The target is a GP-PDE domain-containing protein from Helicobacter.

Target sequence: MLILGHPLIPSPRFIFIKNTDDIHSSTNNDIVYFEAHPKNLELAKYCFENSVNFSVVFLLHKTETDIFFLFNAFKPHYYIFKDIKQAITAQSHATNYLLDSKILFSMDLNDTELWEICAKNQIDGVISKDLILLK

Starting minibinder: GENEEEDEEDEEEREKLREEIEELAEKIIKKLKKKIKKAKKSKSEESKKEAKRNEFMVFQAKKLMEELEEYSLEELKKIASFLKDMLKNL

Computed backbone of the complex, before any changes:
Amino acid sequence: MLILGHPLIPSPRFIFIKNTDDIHSSTNNDIVYFEAHPKNLELAKYCFENSVNFSVVFLLHKTETDIFFLFNAFKPHYYIFKDIKQAITAQSHATNYLLDSKILFSMDLNDTELWEICAKNQIDGVISKDLILLK
Amino acid sequence: GENEEEDEEDEEEREKLREEIEELAEKIIKKLKKKIKKAKKSKSEESKKEAKRNEFMVFQAKKLMEELEEYSLEELKKIASFLKDMLKNL
Repeated sequence: MLILGHPLIPSPRFIFIKNTDDIHSSTNNDIVYFEAHPKNLELAKYCFENSVNFSVVFLLHKTETDIFFLFNAFKPHYYIFKDIKQAITAQSHATNYLLDSKILFSMDLNDTELWEICAKNQIDGVISKDLILLK
Repeated sequence: GENEEEDEEDEEEREKLREEIEELAEKIIKKLKKKIKKAKKSKSEESKKEAKRNEFMVFQAKKLMEELEEYSLEELKKIASFLKDMLKNL
């Protein structure tokens, strides 16, 4: 299981962006991120076409809505979830459909209960909530 | 009132876009199913992975059609533009 944002483990820098102008502050070792929302489809396309590593963050806690495919064509590095049920569902899809993107759950890395849930469900990784500024 | 008339025109335009998106999604699904069928004739691991990825896209396109009522006019325009580009590149 991947662990991103642990103080003793090296991780890439995650940079929140709102538009293509924000990318100028990133480097090849950075991962830019933004909300998984139709308004950001052009941004995802730009990242893909320019070989910019990007991830998308699912902010909404909707059990009936999952928009994975809107971004799958642009090959995000990570799909990041703030809801554990959504992360488990997304991991099931990623495993069953052999997706290349990895599923991350954004959590407090000291939360041992959530850690156990992630491990039991074989989630690809966890990321410190402090690295993901979108709430 | 004028606001009620604008809301009706907005809803008519959204419904038009939903119908367009459904037509685009159905065309995409048809092309993906052809790719899945071709990939299943080969037993290579790469062909199996390609089929699985395309099956996921079919699943997601169907899911999108179920959720079109949730999107605003501007979001529907972006989704339609995205699907047109996808269809062109399939």

None of these binders has been made or tested; all structures and binding effects are computed predictions.

The first template, the best design so far, is the starting binder. In its second helix, Lys52 rests on target Tyr97 and Leu98, Gln60 contacts Phe68 and hydrogen-bonds to Phe69's backbone, and Leu64 touches Phe69. Do Lys52→Ile, Gln60→Leu and Leu64→Met compromise recognition of the target?

Prediction: Yes, recognition is compromised. No reliable binding pose emerges, and blame cannot be assigned to any one substitution.

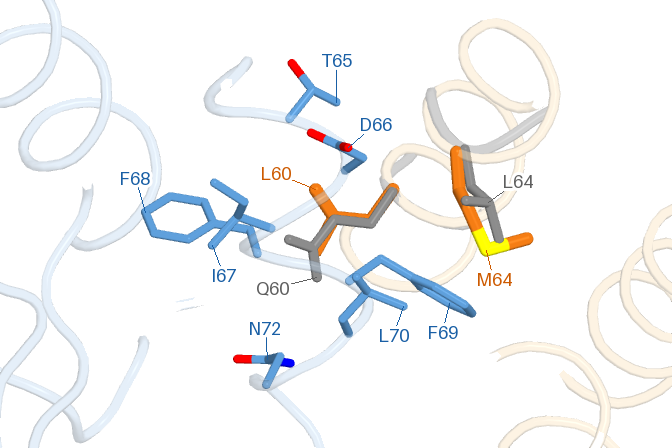
Gln60→Leu and Leu64→Met near target Phe68 and Phe69, with old side chains gray, new ones orange and target residues blue. The close-ups each come from a single predicted structure, whose polar contacts are dashed; the description keeps to bonds found in a majority of the models.

Binder Lys78, in the third helix, lies against target Pro38 and Lys39. Is binding gained or reduced with Lys78→Tyr?

Prediction: Gained. Tyrosine keeps both partners, although binder Tyr71 leaves Pro38. A flat ring probably covers proline better and removes a positive charge beside Lys39. This variant becomes the template.

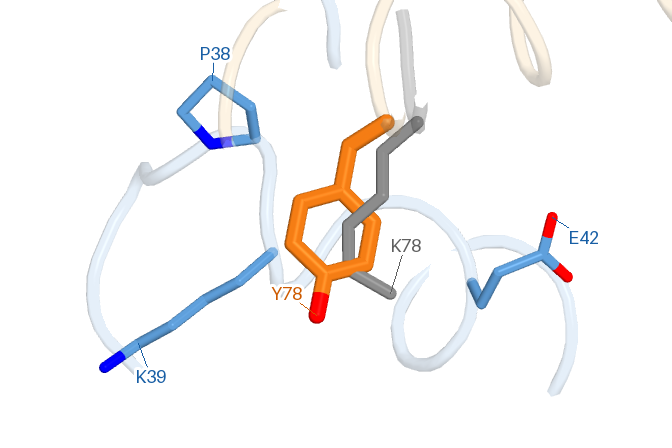
Lys78→Tyr beside target Pro38 and Lys39.

Binder Phe56 sits among target Phe69, Asn72, Tyr97 and Leu99, Gln60 bonds to Phe69's backbone, and Glu75 hydrogen-bonds to His37 and touches Pro38. Would Phe56→Leu, Gln60→Leu and Glu75→Asp make the binder better?

Prediction: Probably not; it looks far worse, with no dependable pose. Shrinking the well-surrounded Phe56 is a plausible cause, but this step does not isolate it.

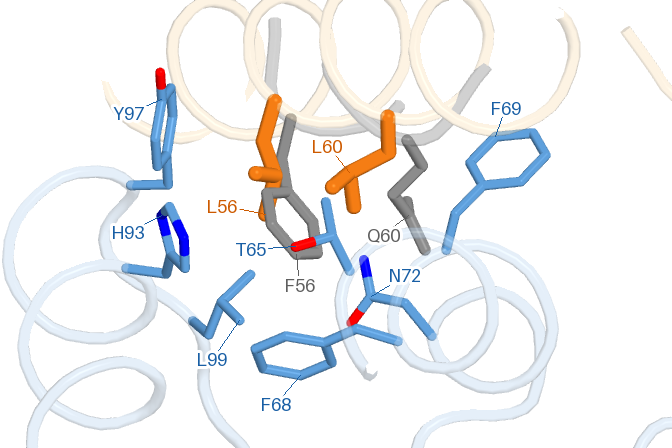
Phe56→Leu and Gln60→Leu with target Phe69, Asn72, Tyr97 and Leu99.

Binder Phe59 leans on target His93, Glu70 only grazes Glu64, and Glu75 engages His37 and Pro38. Would a variant with Phe59→Tyr, Glu70→Lys and Glu75→Met bind more weakly than the template, or more strongly?

Prediction: Much more weakly, most likely. Its placement on the target becomes uncertain, so contacts cannot explain the drop.

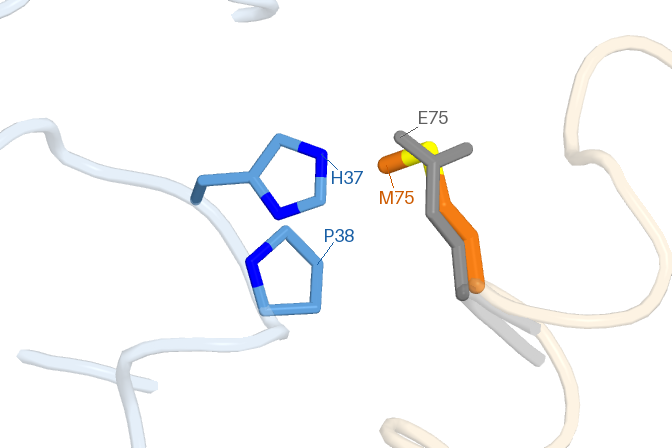
Glu75→Met beside target His37 and Pro38.

Binder Gln60 holds its backbone bond to target Phe69, while Tyr71, in the loop between the second and third helices, touches Ile67. Is it true that Gln60→Phe and Tyr71→Thr would leave binding unaffected?

Prediction: No, binding would drop. Phe60 reaches target Asp66, Phe68, Phe69 and His93 without the hydrogen bond, and Thr71 makes no lasting contact. Binder Met57 and Leu64 gain Phe69, while Glu67 loses Thr65. The ring may be too bulky, or the loop may need its tyrosine.

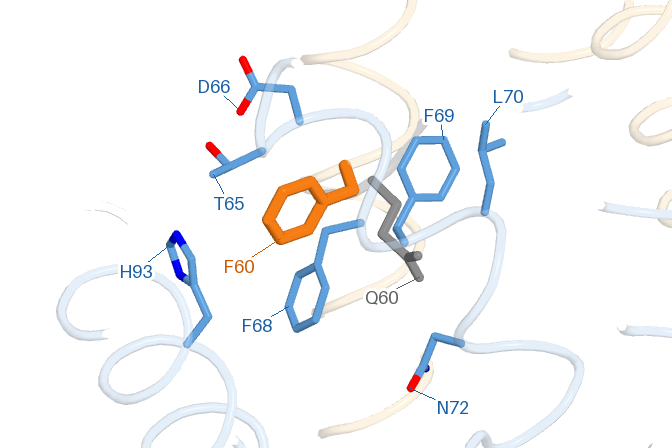
Gln60→Phe among target Asp66, Phe68, Phe69 and His93.

Binder Ile79, in the third helix, presses against target Pro38. Does Ile79→Glu compromise recognition?

Prediction: Yes, recognition suffers, and the model finds no convincing pose. A carboxylate is probably costly to bury against proline, where isoleucine offers a matching nonpolar surface.

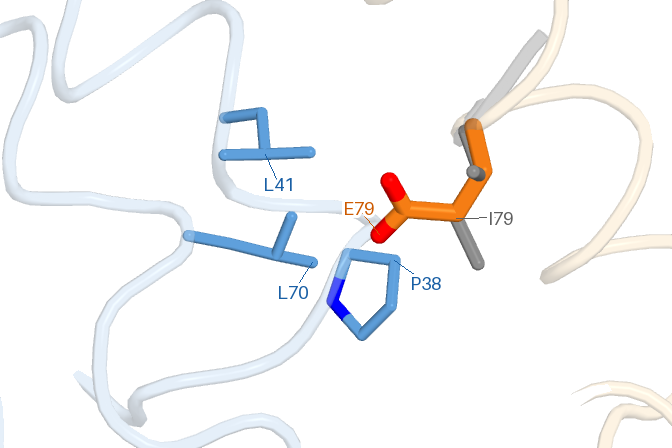
Ile79→Glu, overlaid on the template's pose, near target Pro38, Leu41 and Leu70.

Binder Glu75 hydrogen-bonds to target His37 and touches Pro38, while Ser81 just brushes Glu42. Is binding gained or reduced with Glu75→Asp and Ser81→Lys?

Prediction: Gained. The shorter Asp75 gives up His37 but keeps Pro38, and Lys81 reaches Glu42 to form a salt bridge. That charge pair may explain the gain, though the effects cannot be separated. Both substitutions enter the template.

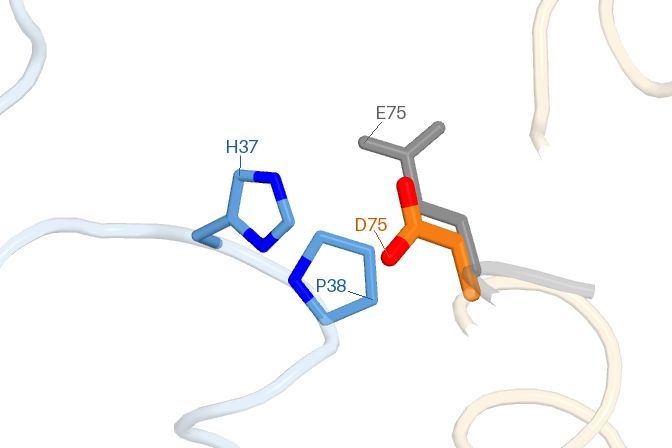
Glu75→Asp beside target His37 and Pro38.

Binder Glu55, in the second helix, rests on target Tyr97, and Tyr78 covers Pro38 and Lys39. Would Glu55→Pro and Tyr78→Trp make the binder better?

Prediction: Probably not; it looks much worse, and no trustworthy pose remains. Proline lacks the backbone hydrogen a helix needs and may distort it, though tryptophan could also be too large.

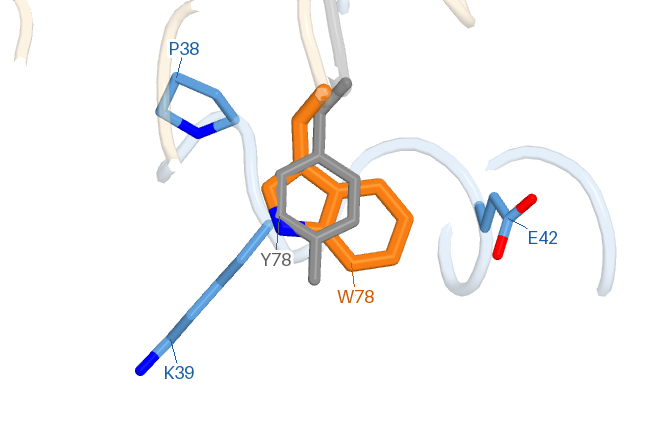
Tyr78→Trp near target Pro38, Lys39 and Glu42.

Binder Met57, in the second helix, has no stable contact with the target. Would the Met57→Gln variant bind more weakly than the template, or more strongly?

Prediction: More weakly, most likely, even though Gln57 now touches target Phe69. The contacts do not explain this; perhaps a polar amide suits these hydrophobic surroundings less well.

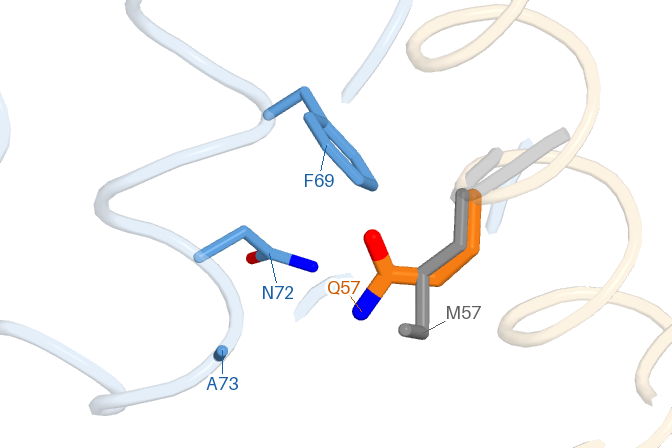
Met57→Gln near target Phe69, Asn72 and Ala73.

Binder Glu67 hydrogen-bonds to target Thr65, Asp75 touches Pro38, and Phe82 nestles among Leu41, Leu70, Ala73 and Phe74. Is it true that Glu67→Arg, Asp75→Leu and Phe82→Tyr would leave binding unaffected?

Prediction: No, binding would drop sharply, with no credible pose. Burying a hydroxyl in Phe82's nonpolar pocket could be costly, but either other substitution may contribute.

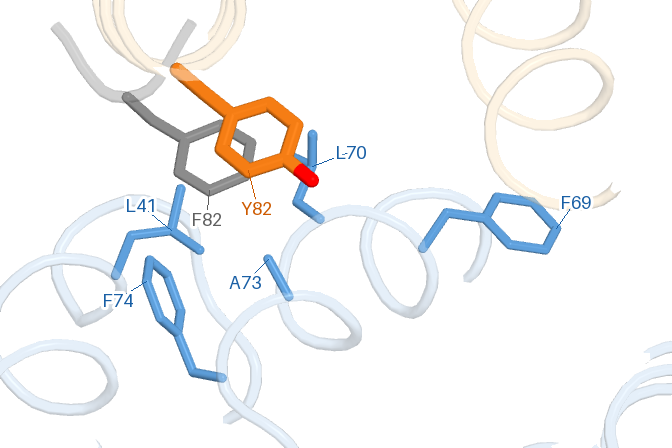
Phe82→Tyr among target Leu41, Leu70, Ala73 and Phe74.

Binder Arg53 forms a salt bridge with target Asp100, as Lys81 does with Glu42. Do Arg53→Ile and Lys81→Arg compromise recognition?

Prediction: Yes, recognition is compromised. Arg81 keeps its bridge, but Ile53 merely skims target Asn72 and the Tyr97–Leu99 stretch. Other contacts shift, and binder Gln60 loses its backbone bond. Depriving Asp100 of a polar partner at position 53 may be the cost, although this is not isolated.

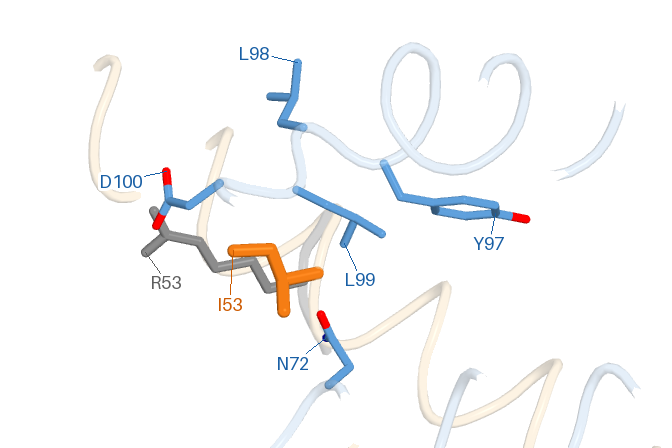
Arg53→Ile near target Tyr97, Leu98, Leu99 and Asp100.

Binder Met86, in the third helix, makes only glancing contact with target Ala73. Is binding gained or reduced with Met86→Tyr?

Prediction: Gained. Tyr86 settles against Ala73, whose small side chain probably leaves room for a ring. The gain comes despite binder Lys49 losing a salt bridge to target Asp100. Tyr86 joins the template.

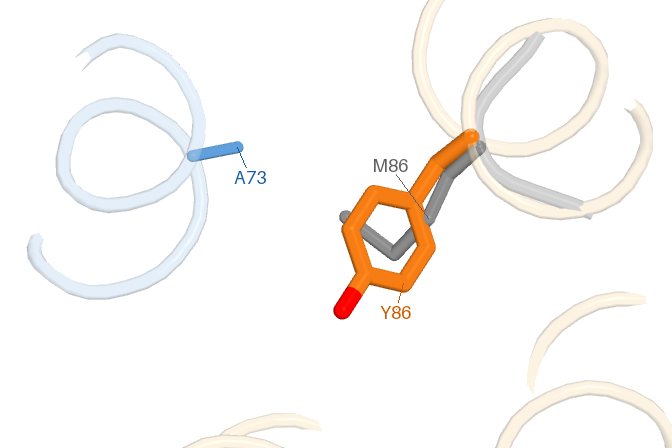
Met86→Tyr beside target Ala73.

Binder Ala61, in the second helix, makes no consistent target contact. Would Ala61→Tyr make the binder better?

Prediction: Probably not; it looks worse. Tyr61 does reach target Leu70, but so large a ring may crowd the interface or the binder's own helices.

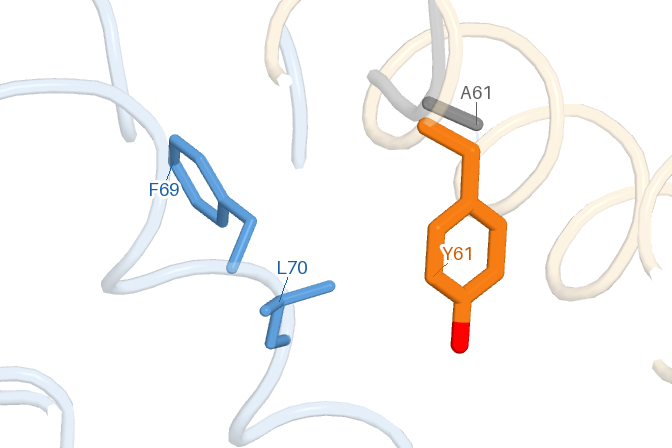
Ala61→Tyr near target Phe69 and Leu70.

Binder Leu64 has no persistent target contact in the current template. Would the Leu64→Glu variant bind more weakly, or more strongly?

Prediction: More weakly, most likely. Glu64 lands close to target Asp66, and binder Tyr71 loses its contact with target Ile67. Repulsion between the acidic side chains is the likely reason.

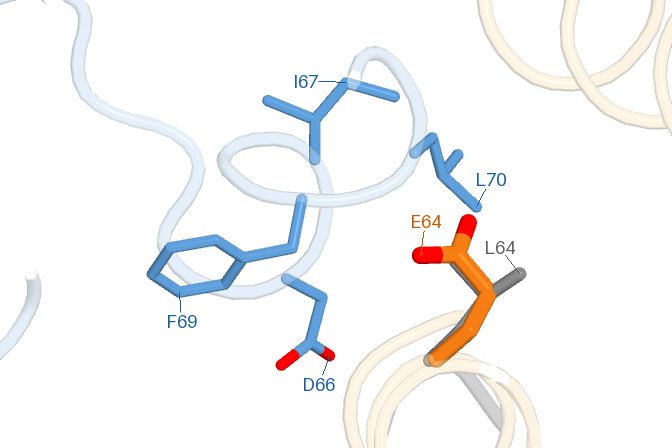
Leu64→Glu near target Asp66, Ile67 and Phe69.

Binder Lys52 lies on target Tyr97 and Leu98, Glu55 on Tyr97, and Gln60 on Phe69. Is it true that Lys52→Ile, Glu55→Ile and Gln60→Tyr would leave binding unaffected?

Prediction: No, binding would fall steeply, and the pose becomes unreliable. Branched isoleucines may fit Tyr97 less well than long, flexible chains, or a ring may crowd position 60; the causes remain entangled.

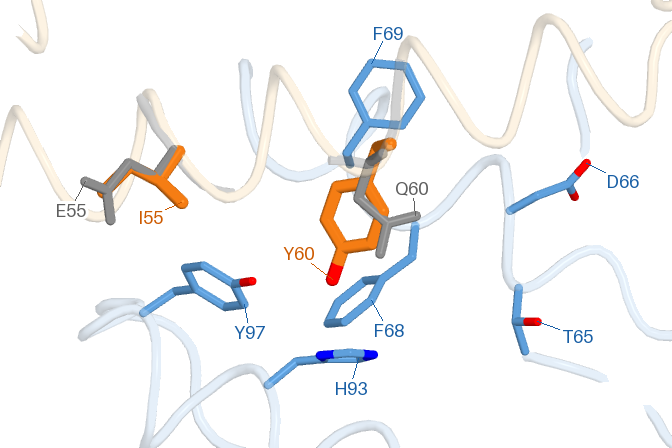
Gln60→Tyr and Glu55→Ile, overlaid on the template's pose, near target Phe69, His93 and Tyr97.

Binder Arg53 pairs with target Asp100, Gln60 touches Phe69, and Asn89, at the end of the third helix, has no regular partner. Do Arg53→Gln, Gln60→Leu and Asn89→Arg compromise recognition?

Prediction: No, recognition improves. Gln53 hydrogen-bonds to target Asp100 and Leu98's backbone, Leu60 contacts Phe69 and Leu70, and Arg89 only brushes Phe48, Ala73 and Phe74. Binder Lys49 regains its bridge to Asp100. Leucine plausibly suits this oily patch, but it also appears in earlier losing combinations, so credit stays shared. All three substitutions enter the template.

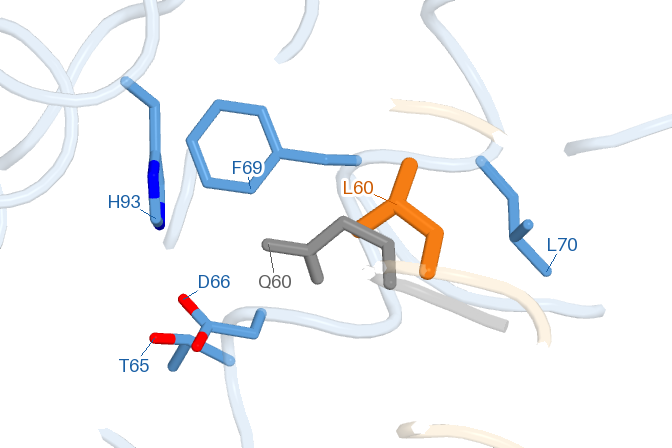
Gln60→Leu beside target Phe69 and Leu70.

Binder Tyr78 still lies against target Pro38 and Lys39. Is binding gained or reduced with Tyr78→Phe?

Prediction: Neither; it is about unchanged. Phe78 keeps the same partners, suggesting that the ring matters more than the hydroxyl. The template retains tyrosine.

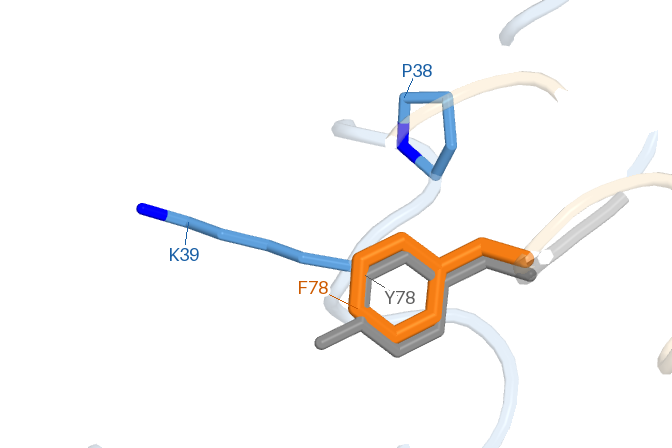
Tyr78→Phe beside target Pro38 and Lys39.

The best design overall carries Arg53→Gln, Gln60→Leu, Glu75→Asp, Lys78→Tyr, Ser81→Lys, Met86→Tyr and Asn89→Arg. It is predicted to bind far better than the starting binder, with a confidently modelled interface.

Final sequence: GENEEEDEEDEEEREKLREEIEELAEKIIKKLKKKIKKAKKSKSEESKKEAKQNEFMVFLAKKLMEELEEYSLEDLKYIAKFLKDYLKRL

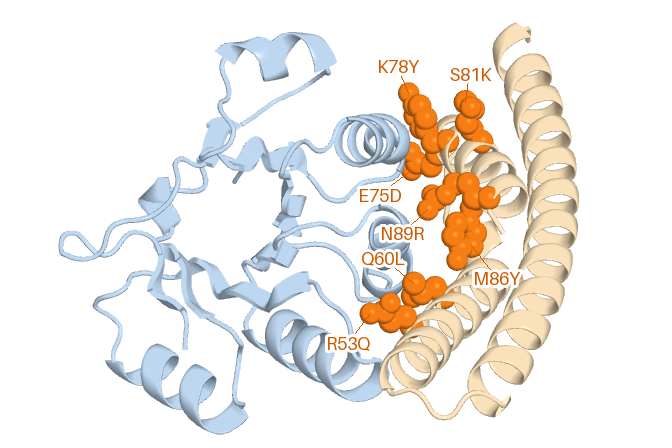
The final complex, with the target pale blue, the binder pale orange and side chains that differ from the start as orange spheres.

What does this target want from a binder?

The predictions favor two helices with nonpolar centers and polar edges. In the binder's second helix, Phe56 sits among target Phe69, His93, Tyr97 and Leu99, while Leu60 covers Phe69 and Leu70. In the third, Phe82 fills the pocket of target Leu41, Leu70, Ala73 and Phe74. Neither of these phenylalanines is changed alone, so their importance is inferred. Single substitutions give clearer support for tyrosine or phenylalanine at binder position 78 and isoleucine at 79, both over target Pro38, and for tyrosine at 86 against Ala73.

At the edges, the favored design offers binder Lys49 and Gln53 to target Asp100, Lys81 to Glu42, and Asp85 to Lys45, and keeps the long Lys52 and Glu55 against Tyr97.

The predictions disfavor glutamate at binder positions 64 and 79, glutamine at 57 and tyrosine at 61. Less certainly, since they appear only in combinations, they argue against rings at 60, proline at 55, isoleucine at 52 or 53, and nonpolar residues at 75. A new contact helps only when the side chain's size and chemistry suit its surroundings.